# Side-chain changes in a minibinder against Nostoc HU

The target is an HU family DNA-binding protein from Nostoc.

Target sequence: MNKSELVDVVAAKTNITKKQADEIISAFLSVVIEAVANGEKITLVGFGSFERRDRSEREGRNPKTNEPMTIPATKVPAFSAGKQFREKVAP

Starting binder sequence: SSDDSDDDELLKMLLMFLSIEAMERLLERAAENYIKRSDGDPEVIREAFKELFEIFKEIREEMKKNS

A model of the two together, with the target as the first chain:
Amino acid sequence: MNKSELVDVVAAKTNITKKQADEIISAFLSVVIEAVANGEKITLVGFGSFERRDRSEREGRNPKTNEPMTIPATKVPAFSAGKQFREKVAP
Amino acid sequence: SSDDSDDDELLKMLLMFLSIEAMERLLERAAENYIKRSDGDPEVIREAFKELFEIFKEIREEMKKNS
Repeated sequence: MNKSELVDVVAAKTNITKKQADEIISAFLSVVIEAVANGEKITLVGFGSFERRDRSEREGRNPKTNEPMTIPATKVPAFSAGKQFREKVAP
Repeated sequence: SSDDSDDDELLKMLLMFLSIEAMERLLERAAENYIKRSDGDPEVIREAFKELFEIFKEIREEMKKNS
């Protein structure tokens, strides 16, 4: 089932418009993304998890000039595949 | 043009694998966020999110029965 099909089902079962149904489904997806961005781990049972990874500030070099530079702390989204999923993908 | 497929894949994974506890918690959070951003009646909106939760559970059960 895709998002468009879910919108149709929700609108049919409620007294809201398809536009409103689209908006509430989109709000759910946004909350999942925002939770990960705020450091919450979202576990997909038997599949893996979404989490934010914090990279600490470190020293590096400018690749064009080879001069020392500080690489600032960053926050990156990450997916950690579960054991069962990893074993099926990577023989 | 394939951005819609990324949302569809995320939705599909959440419907299939997100725990019922997490699904309910995140839907309640989404309801409150949506209420803050809309002019709609909060009770109507909360009921719509409750129905969405029930629909999510029905879809998951259908996935188990209908392959």

All structures and binding effects described here are computed rather than measured.

## Variant 1

The binder changes are Phe17 to Asp, Tyr34 to Ala and Ile55 to Leu. Phe17 rests on target Leu44 and Phe47 and makes a backbone hydrogen bond with Val45. Tyr34 hydrogen-bonds to target Glu23 and touches Ile24, while Ile55 meets target Val9, Val10 and Lys13.

If these changes were made, predicted binding would be severely compromised. No reliable bound structure emerges, possibly because Asp brings charge to a nonpolar patch while Ala gives up a hydrogen bond. The starting design stays.

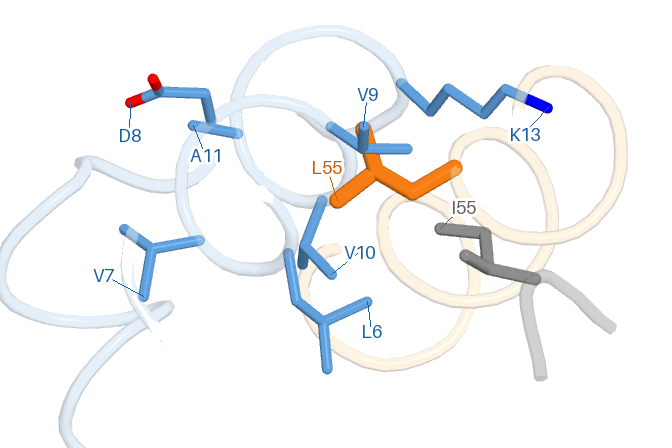
Binder Ile55 (gray) to Leu (orange), overlaid on the earlier pose near target Val9, Val10 and Lys13 (blue). The close-ups each come from a single predicted structure, whose polar contacts are dashed; the text counts only contacts that most of the models share.

## Variant 2

The binder takes Leu11 to Lys, Leu14 to Gln, Leu18 to Tyr and Tyr34 to Arg. On the target, Leu11 touches Lys3, Leu6 and Leu29; Leu14 touches Phe28 and Val32; Leu18 meets Leu44; and Tyr34 meets Glu23 and Ile24.

So changed, the binder is predicted to bind far less readily than the starting design. Its placement is uncertain, but polar groups at positions 11 and 14 would plausibly be costly to bury against hydrocarbon.

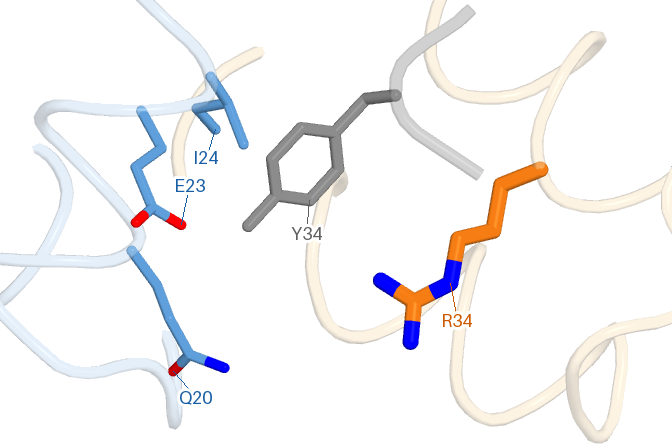
Binder Tyr34 to Arg, overlaid near target Gln20, Glu23 and Ile24.

## Variant 3

The binder changes are Ser2 to Leu, Ser5 to Phe and Lys12 to Arg. Neither serine has a lasting contact with the target, and Lys12 only grazes target Met1.

Once these changes are made, the binder is expected to grip more tightly than the starting design, and this becomes the best design so far. Leu2 lies against target Val36 and Phe50, Phe5 also meets Phe50, and Arg12 settles on target Met1. Elsewhere, binder Leu52 gains target Val10. The N-terminal loop probably helps by covering nonpolar surface, although no single change can be credited.

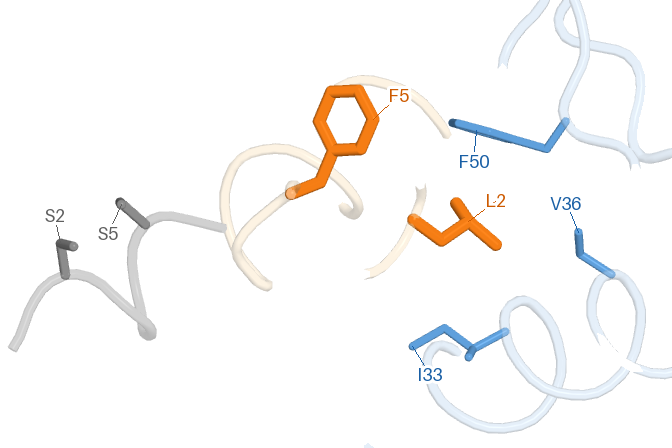
Binder Ser2 to Leu and Ser5 to Phe, with the old binder overlaid on the new pose near target Ile33, Val36 and Phe50.

## Variant 4

This binder combines Leu2 to Trp, Leu10 to Asp, Leu14 to Thr and Leu18 to Phe. On the target, Leu2 covers Val36 and Phe50; Leu10 covers Leu29, Ile33 and Phe50; Leu14 meets Phe28 and Val32; and Leu18 meets Leu44.

If these changes were adopted, modelled binding would fall far below that of the best design so far. No dependable complex is found. One likely liability is Asp10, a charge in place of a leucine with wholly nonpolar target partners.

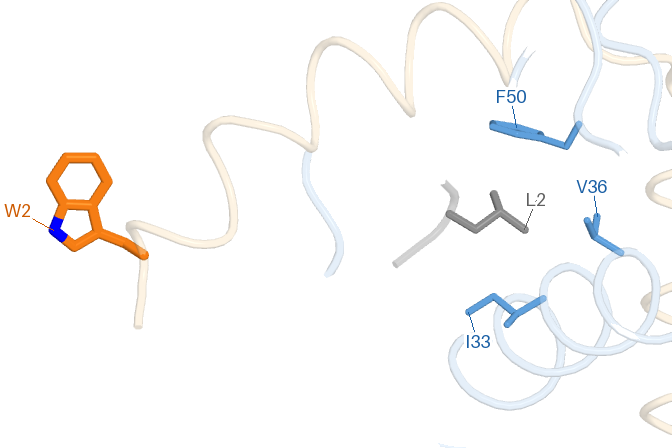
Binder Leu2 to Trp, overlaid near target Ile33, Val36 and Phe50.

## Variant 5

The binder changes are Leu18 to Trp, Leu27 to Ile, Phe49 to Tyr and Phe56 to Met. The first three old residues touch target Leu44, Phe28 and Ile24, respectively, and Phe56 touches target Leu6 and Phe28.

The binder now binds far less readily in the prediction, and its position is unresolved. The side chains remain largely hydrophobic, so shape may be responsible, with Trp18 perhaps too bulky for its site.

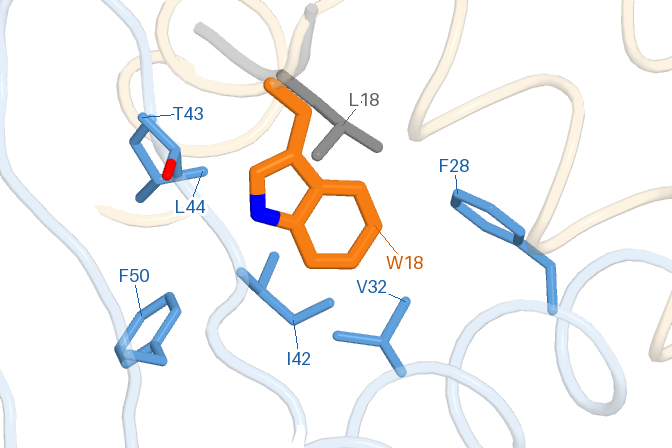
Binder Leu18 to Trp, overlaid near target Phe28, Ile42 and Leu44.

## Variant 6

The binder takes Leu11 to Trp, Phe17 to Met, Asn33 to Lys and Ala48 to Gln. Leu11 sits against target Lys3, Leu6 and Leu29, and Phe17 against target Leu44 and Phe47. Asn33 brushes target Val31 and Glu34, and Ala48 brushes target Ile24.

Once these are in place, the expected grip is far looser than that of the best design so far. New contacts cannot be assigned. Trp11 may crowd its site, and Met17 lacks a ring to set against target Phe47.

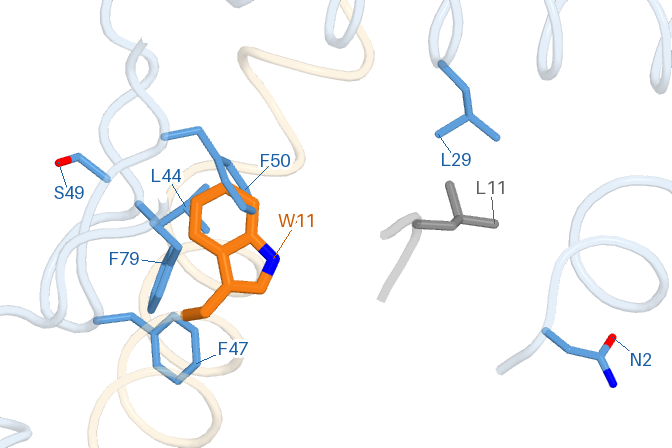
Binder Leu11 to Trp, overlaid with target Asn2, Leu29, Phe47 and Phe50.

## Variant 7

The binder changes are Leu11 to Tyr, Asn33 to Ile and Ala48 to Tyr. Leu11 contacts target Lys3, Leu6 and Leu29, while Asn33 skims target Val31 and Glu34, and Ala48 skims target Ile24.

If these changes were made, computed binding would suffer greatly. Without a trustworthy structure the cause is open, but either tyrosine could need more room than the interface offers.

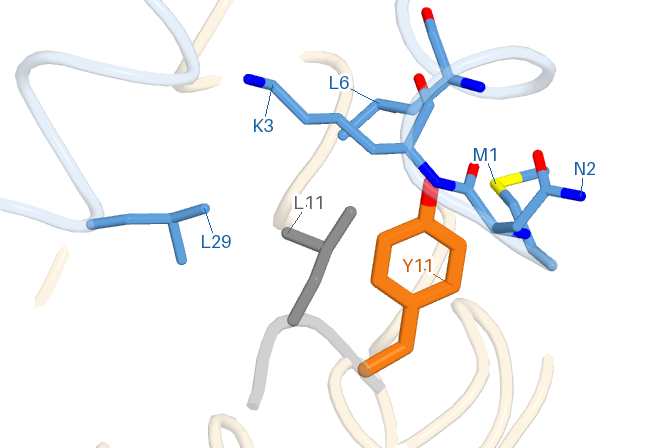
Binder Leu11 to Tyr, overlaid near target Lys3, Leu6 and Leu29.

## Variant 8

This binder carries Ala30 to Tyr, Ile55 to Gln and Glu58 to Trp. Ala30, in the second helix, fits against target Ala27, Phe28 and Val31. In the third helix, Ile55 touches target Val10 and Lys13, and Glu58 forms a salt bridge with that lysine.

So altered, the binder is predicted to bind much less readily, with no settled placement. A ring may not fit where the alanine methyl sits, and Trp58 cannot preserve the charge pair.

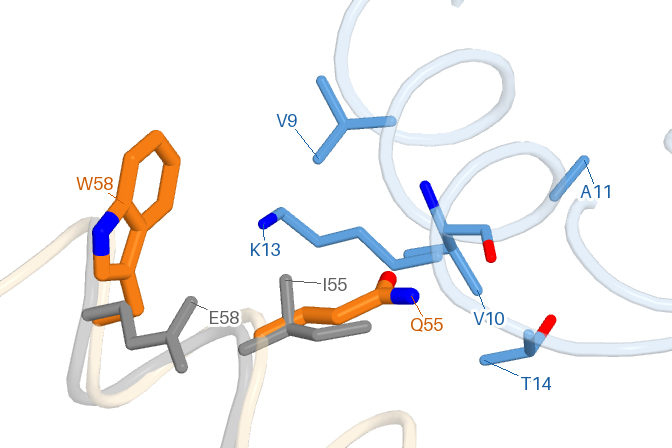
Binder Ile55 to Gln and Glu58 to Trp, overlaid near target Val10, Lys13 and Thr14.

## Variant 9

The binder changes are Leu2 to Tyr, Leu10 to Ile and Met13 to Leu. All three old residues touch target Phe50. Leu2 also meets target Val36, Leu10 meets target Leu29 and Ile33, and Met13 meets target Leu44 and Phe47.

Once they are made, the binder is expected to grip about as tightly as the best design so far, which remains variant 3. Tyr2 lies on target Phe50 and Pro77, Ile10 only grazes target Leu29, and Leu13 keeps target Leu44 and Phe47. Binder Asp7, Leu18 and Leu26 lose target Leu29, Leu44 and Ile42, respectively. Keeping hydrophobic character may preserve the fit, though the contacts do not explain why these losses cost so little.

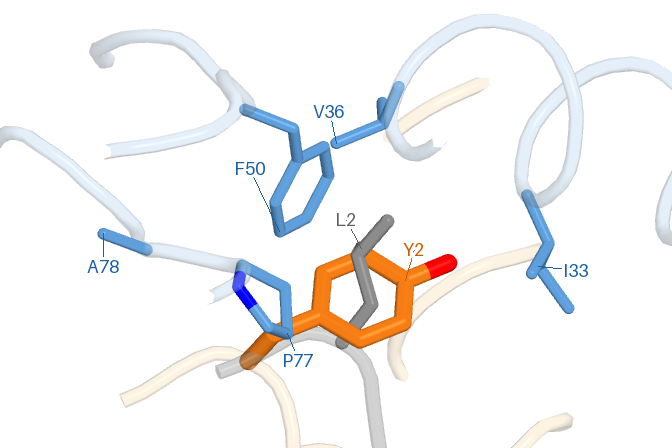
Binder Leu2 to Tyr, near target Val36, Phe50 and Pro77.

## Variant 10

The binder takes Leu2 to Gly, Arg12 to Lys, Ser19 to Pro and Leu27 to Ala. On the target, Leu2 covers Val36 and Phe50, Arg12 meets Met1, Ser19 lightly touches Thr43 and Val45, and Leu27 rests on Phe28.

If these changes were adopted, predicted binding would be much weaker. No clear bound arrangement emerges. Trimming both leucines probably sacrifices nonpolar packing, and proline may distort the loop after the first helix.

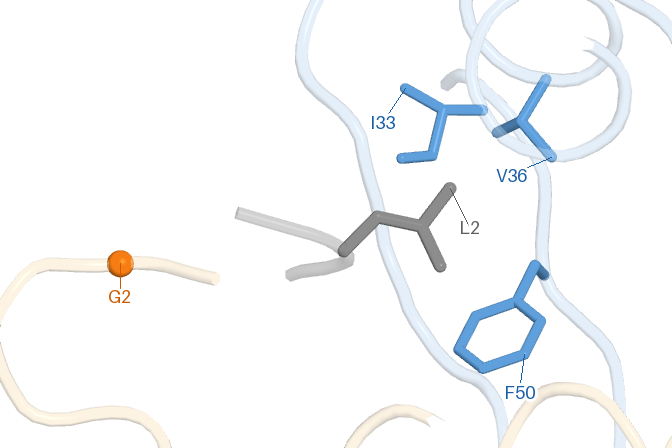
Binder Leu2 to Gly, overlaid near target Ile33, Val36 and Phe50.

## Variant 11

The binder changes are Phe5 to Ile, Leu18 to Ile, Tyr34 to Lys and Glu58 to Val. Phe5 touches target Phe50, and Leu18 target Leu44. Tyr34 hydrogen-bonds to target Glu23 and meets Ile24 and Ala27, while Glu58 pairs with target Lys13.

The modelled binder now binds far less readily and cannot be placed reliably. Losing the aromatic rings and the salt bridge may outweigh any attraction between Lys34 and target Glu23.

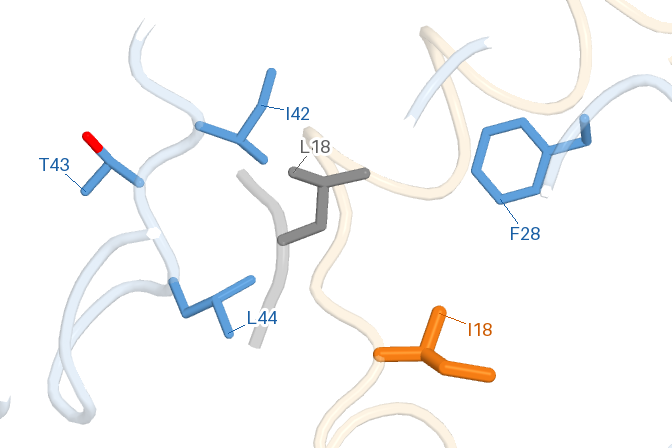
Binder Leu18 to Ile, overlaid near target Phe28, Ile42 and Leu44.

## Variant 12

This binder combines Leu11 to Ala, Phe17 to His, Arg29 to Tyr and Ala30 to Arg. Leu11 meets target Lys3, Leu6 and Leu29, and Phe17 meets target Leu44 and Phe47. Arg29 touches target Val31 and pairs with Glu40, while Ala30 faces target Ala27, Phe28 and Val31.

Once these are made, the predicted grip is far looser than that of the best design so far, and the contacts are undefined. Ala11 and His17 offer less hydrophobic surface, Tyr29 cannot keep the salt bridge, and Arg30 probably crowds a close approach.

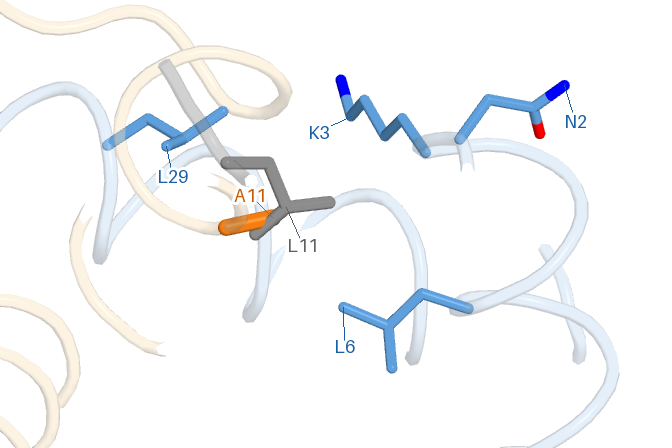
Binder Leu11 to Ala, overlaid near target Lys3, Leu6 and Leu29.

## Variant 13

The binder changes are Asp3 to Ala, Phe17 to Tyr, Leu27 to Trp and Phe56 to Met. Asp3 has no persistent target contact. Phe17 rests on target Leu44 and Phe47 and bonds to the Val45 backbone. Leu27 touches target Phe28, and Phe56 touches target Leu6 and Phe28.

If these changes were made, predicted binding would improve, so this becomes the best design so far. Ala3 nestles against target Phe50, Pro77 and Ala78, and Trp27 spans target Ile24 and Phe28. Tyr17 and Met56 keep their predecessors' contacts. Binder Leu11, Met13 and Ala48 gain target Ile25, Phe79 and Ile16, respectively, while binder Tyr34 loses target Ile24. Broader nonpolar coverage is a plausible reason, but the individual contributions cannot be separated.

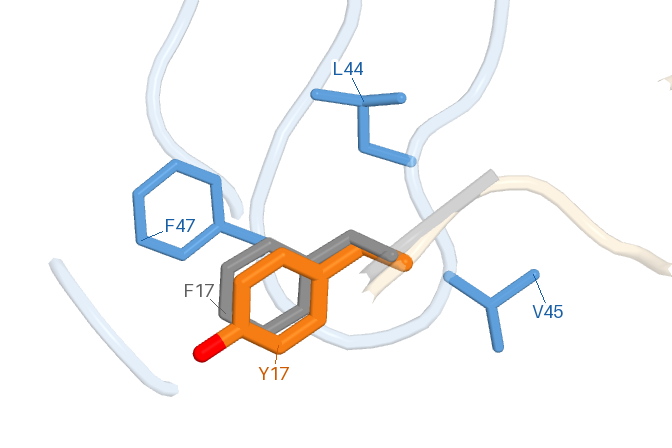
Binder Phe17 to Tyr, near target Leu44, Val45 and Phe47.

## Variant 14

The binder takes Phe5 to Trp, Leu26 to Asp and Arg29 to Gly. On the target, Phe5 covers Phe50 and Phe79; Leu26 covers Phe28, Val31 and Ile42; and Arg29 touches Val31 and pairs with Glu40.

So changed, the binder is expected to bind far less readily than variant 13, with no convincing complex. Asp26 would face nonpolar surroundings, while Gly29 removes a salt bridge and may loosen the second helix.

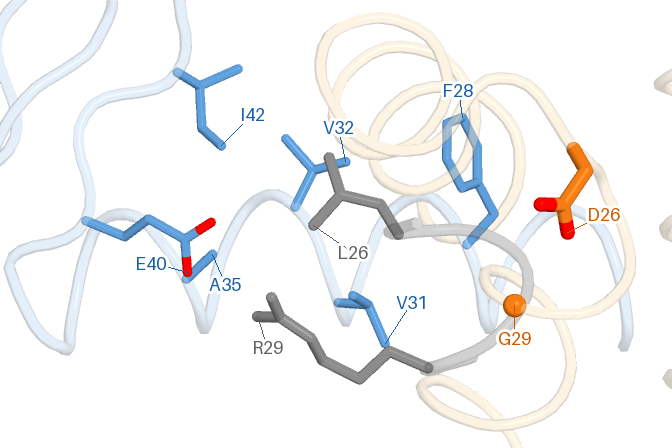
Binder Leu26 to Asp and Arg29 to Gly, overlaid near target Phe28, Val31, Glu40 and Ile42.

## Variant 15

The binder changes are Leu2 to Ile, Leu18 to Glu and Ile59 to Leu. Leu2 now touches target Ile33, Val36, Phe50 and Pro77. Leu18 meets target Leu44, and Ile59 meets target Met1.

Once these are in place, the computed grip is far looser than that of the best design so far. The bound geometry is uncertain. A carboxylate beside target Leu44 is a likely burden, though altered branching at the other positions could also matter.

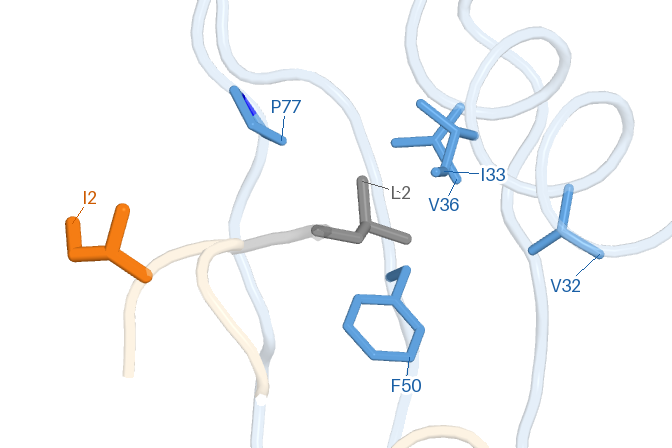
Binder Leu2 to Ile, overlaid near target Ile33, Val36, Phe50 and Pro77.

## Variant 16

This binder carries Ala3 to Gly, Ala31 to Met, Tyr34 to Leu and Ile59 to Val. Ala3 touches target Phe50, Pro77 and Ala78, whereas Ala31 has no regular target partner. Tyr34 hydrogen-bonds to target Glu23, and Ile59 rests on target Met1.

If these changes were adopted, predicted binding would be greatly compromised. No firm placement results, perhaps because Leu34 cannot make the hydrogen bond and Gly3 and Val59 offer less surface.

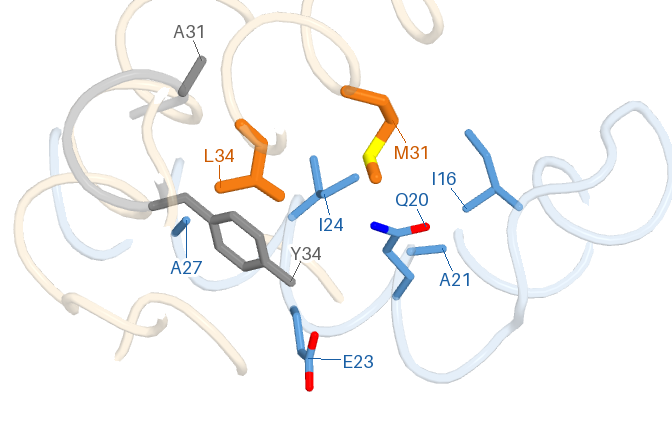
Binder Tyr34 to Leu and Ala31 to Met, overlaid near target Glu23, Ile24 and Ala27.

## The resulting design

Variant 13 is the best overall and is predicted to bind far better than the start, with a confidently modelled interface. It carries Ser2 to Leu, Asp3 to Ala, Ser5 to Phe, Lys12 to Arg, Phe17 to Tyr, Leu27 to Trp and Phe56 to Met.

Final binder sequence: SLADFDDDELLRMLLMYLSIEAMERLWERAAENYIKRSDGDPEVIREAFKELFEIMKEIREEMKKNS

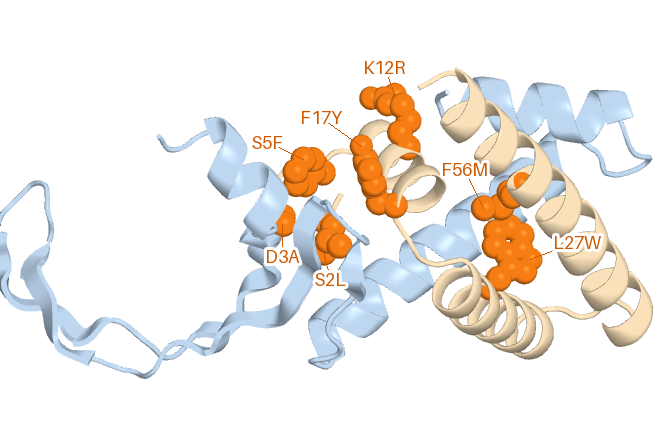
The whole final complex, with the target pale blue, the binder pale orange and side chains that differ from the start as orange spheres.

## What the target asks of a binder

The predictions favor broad, closely fitted nonpolar coverage, although preferences at single positions are inferred from grouped changes. Binder Leu2, Ala3 and Phe5 cover the patch around target Phe50. Binder leucines 10, 11 and 14 cover target Leu6, Phe28, Leu29 and Val32, while Met13, Leu18 and Phe or Tyr at 17 suit the region of target Leu44 and Phe47. Binder Leu26, Trp27, Met56 and a small Ala30 gather around target Phe28.

The favored designs also keep their polar pairings: binder Arg25 and Arg29 with target Glu40, binder Glu58 with target Lys13, and binder Tyr34 with target Glu23.

The predictions disfavor combinations that put charge at binder positions 10, 11, 17, 18 or 26, polar groups at 14 or large rings at 11, 18 or 30, along with those that remove the polar pairings. They favor adding hydrophobic contact where the binder has little, while preserving the leucines of its first helix.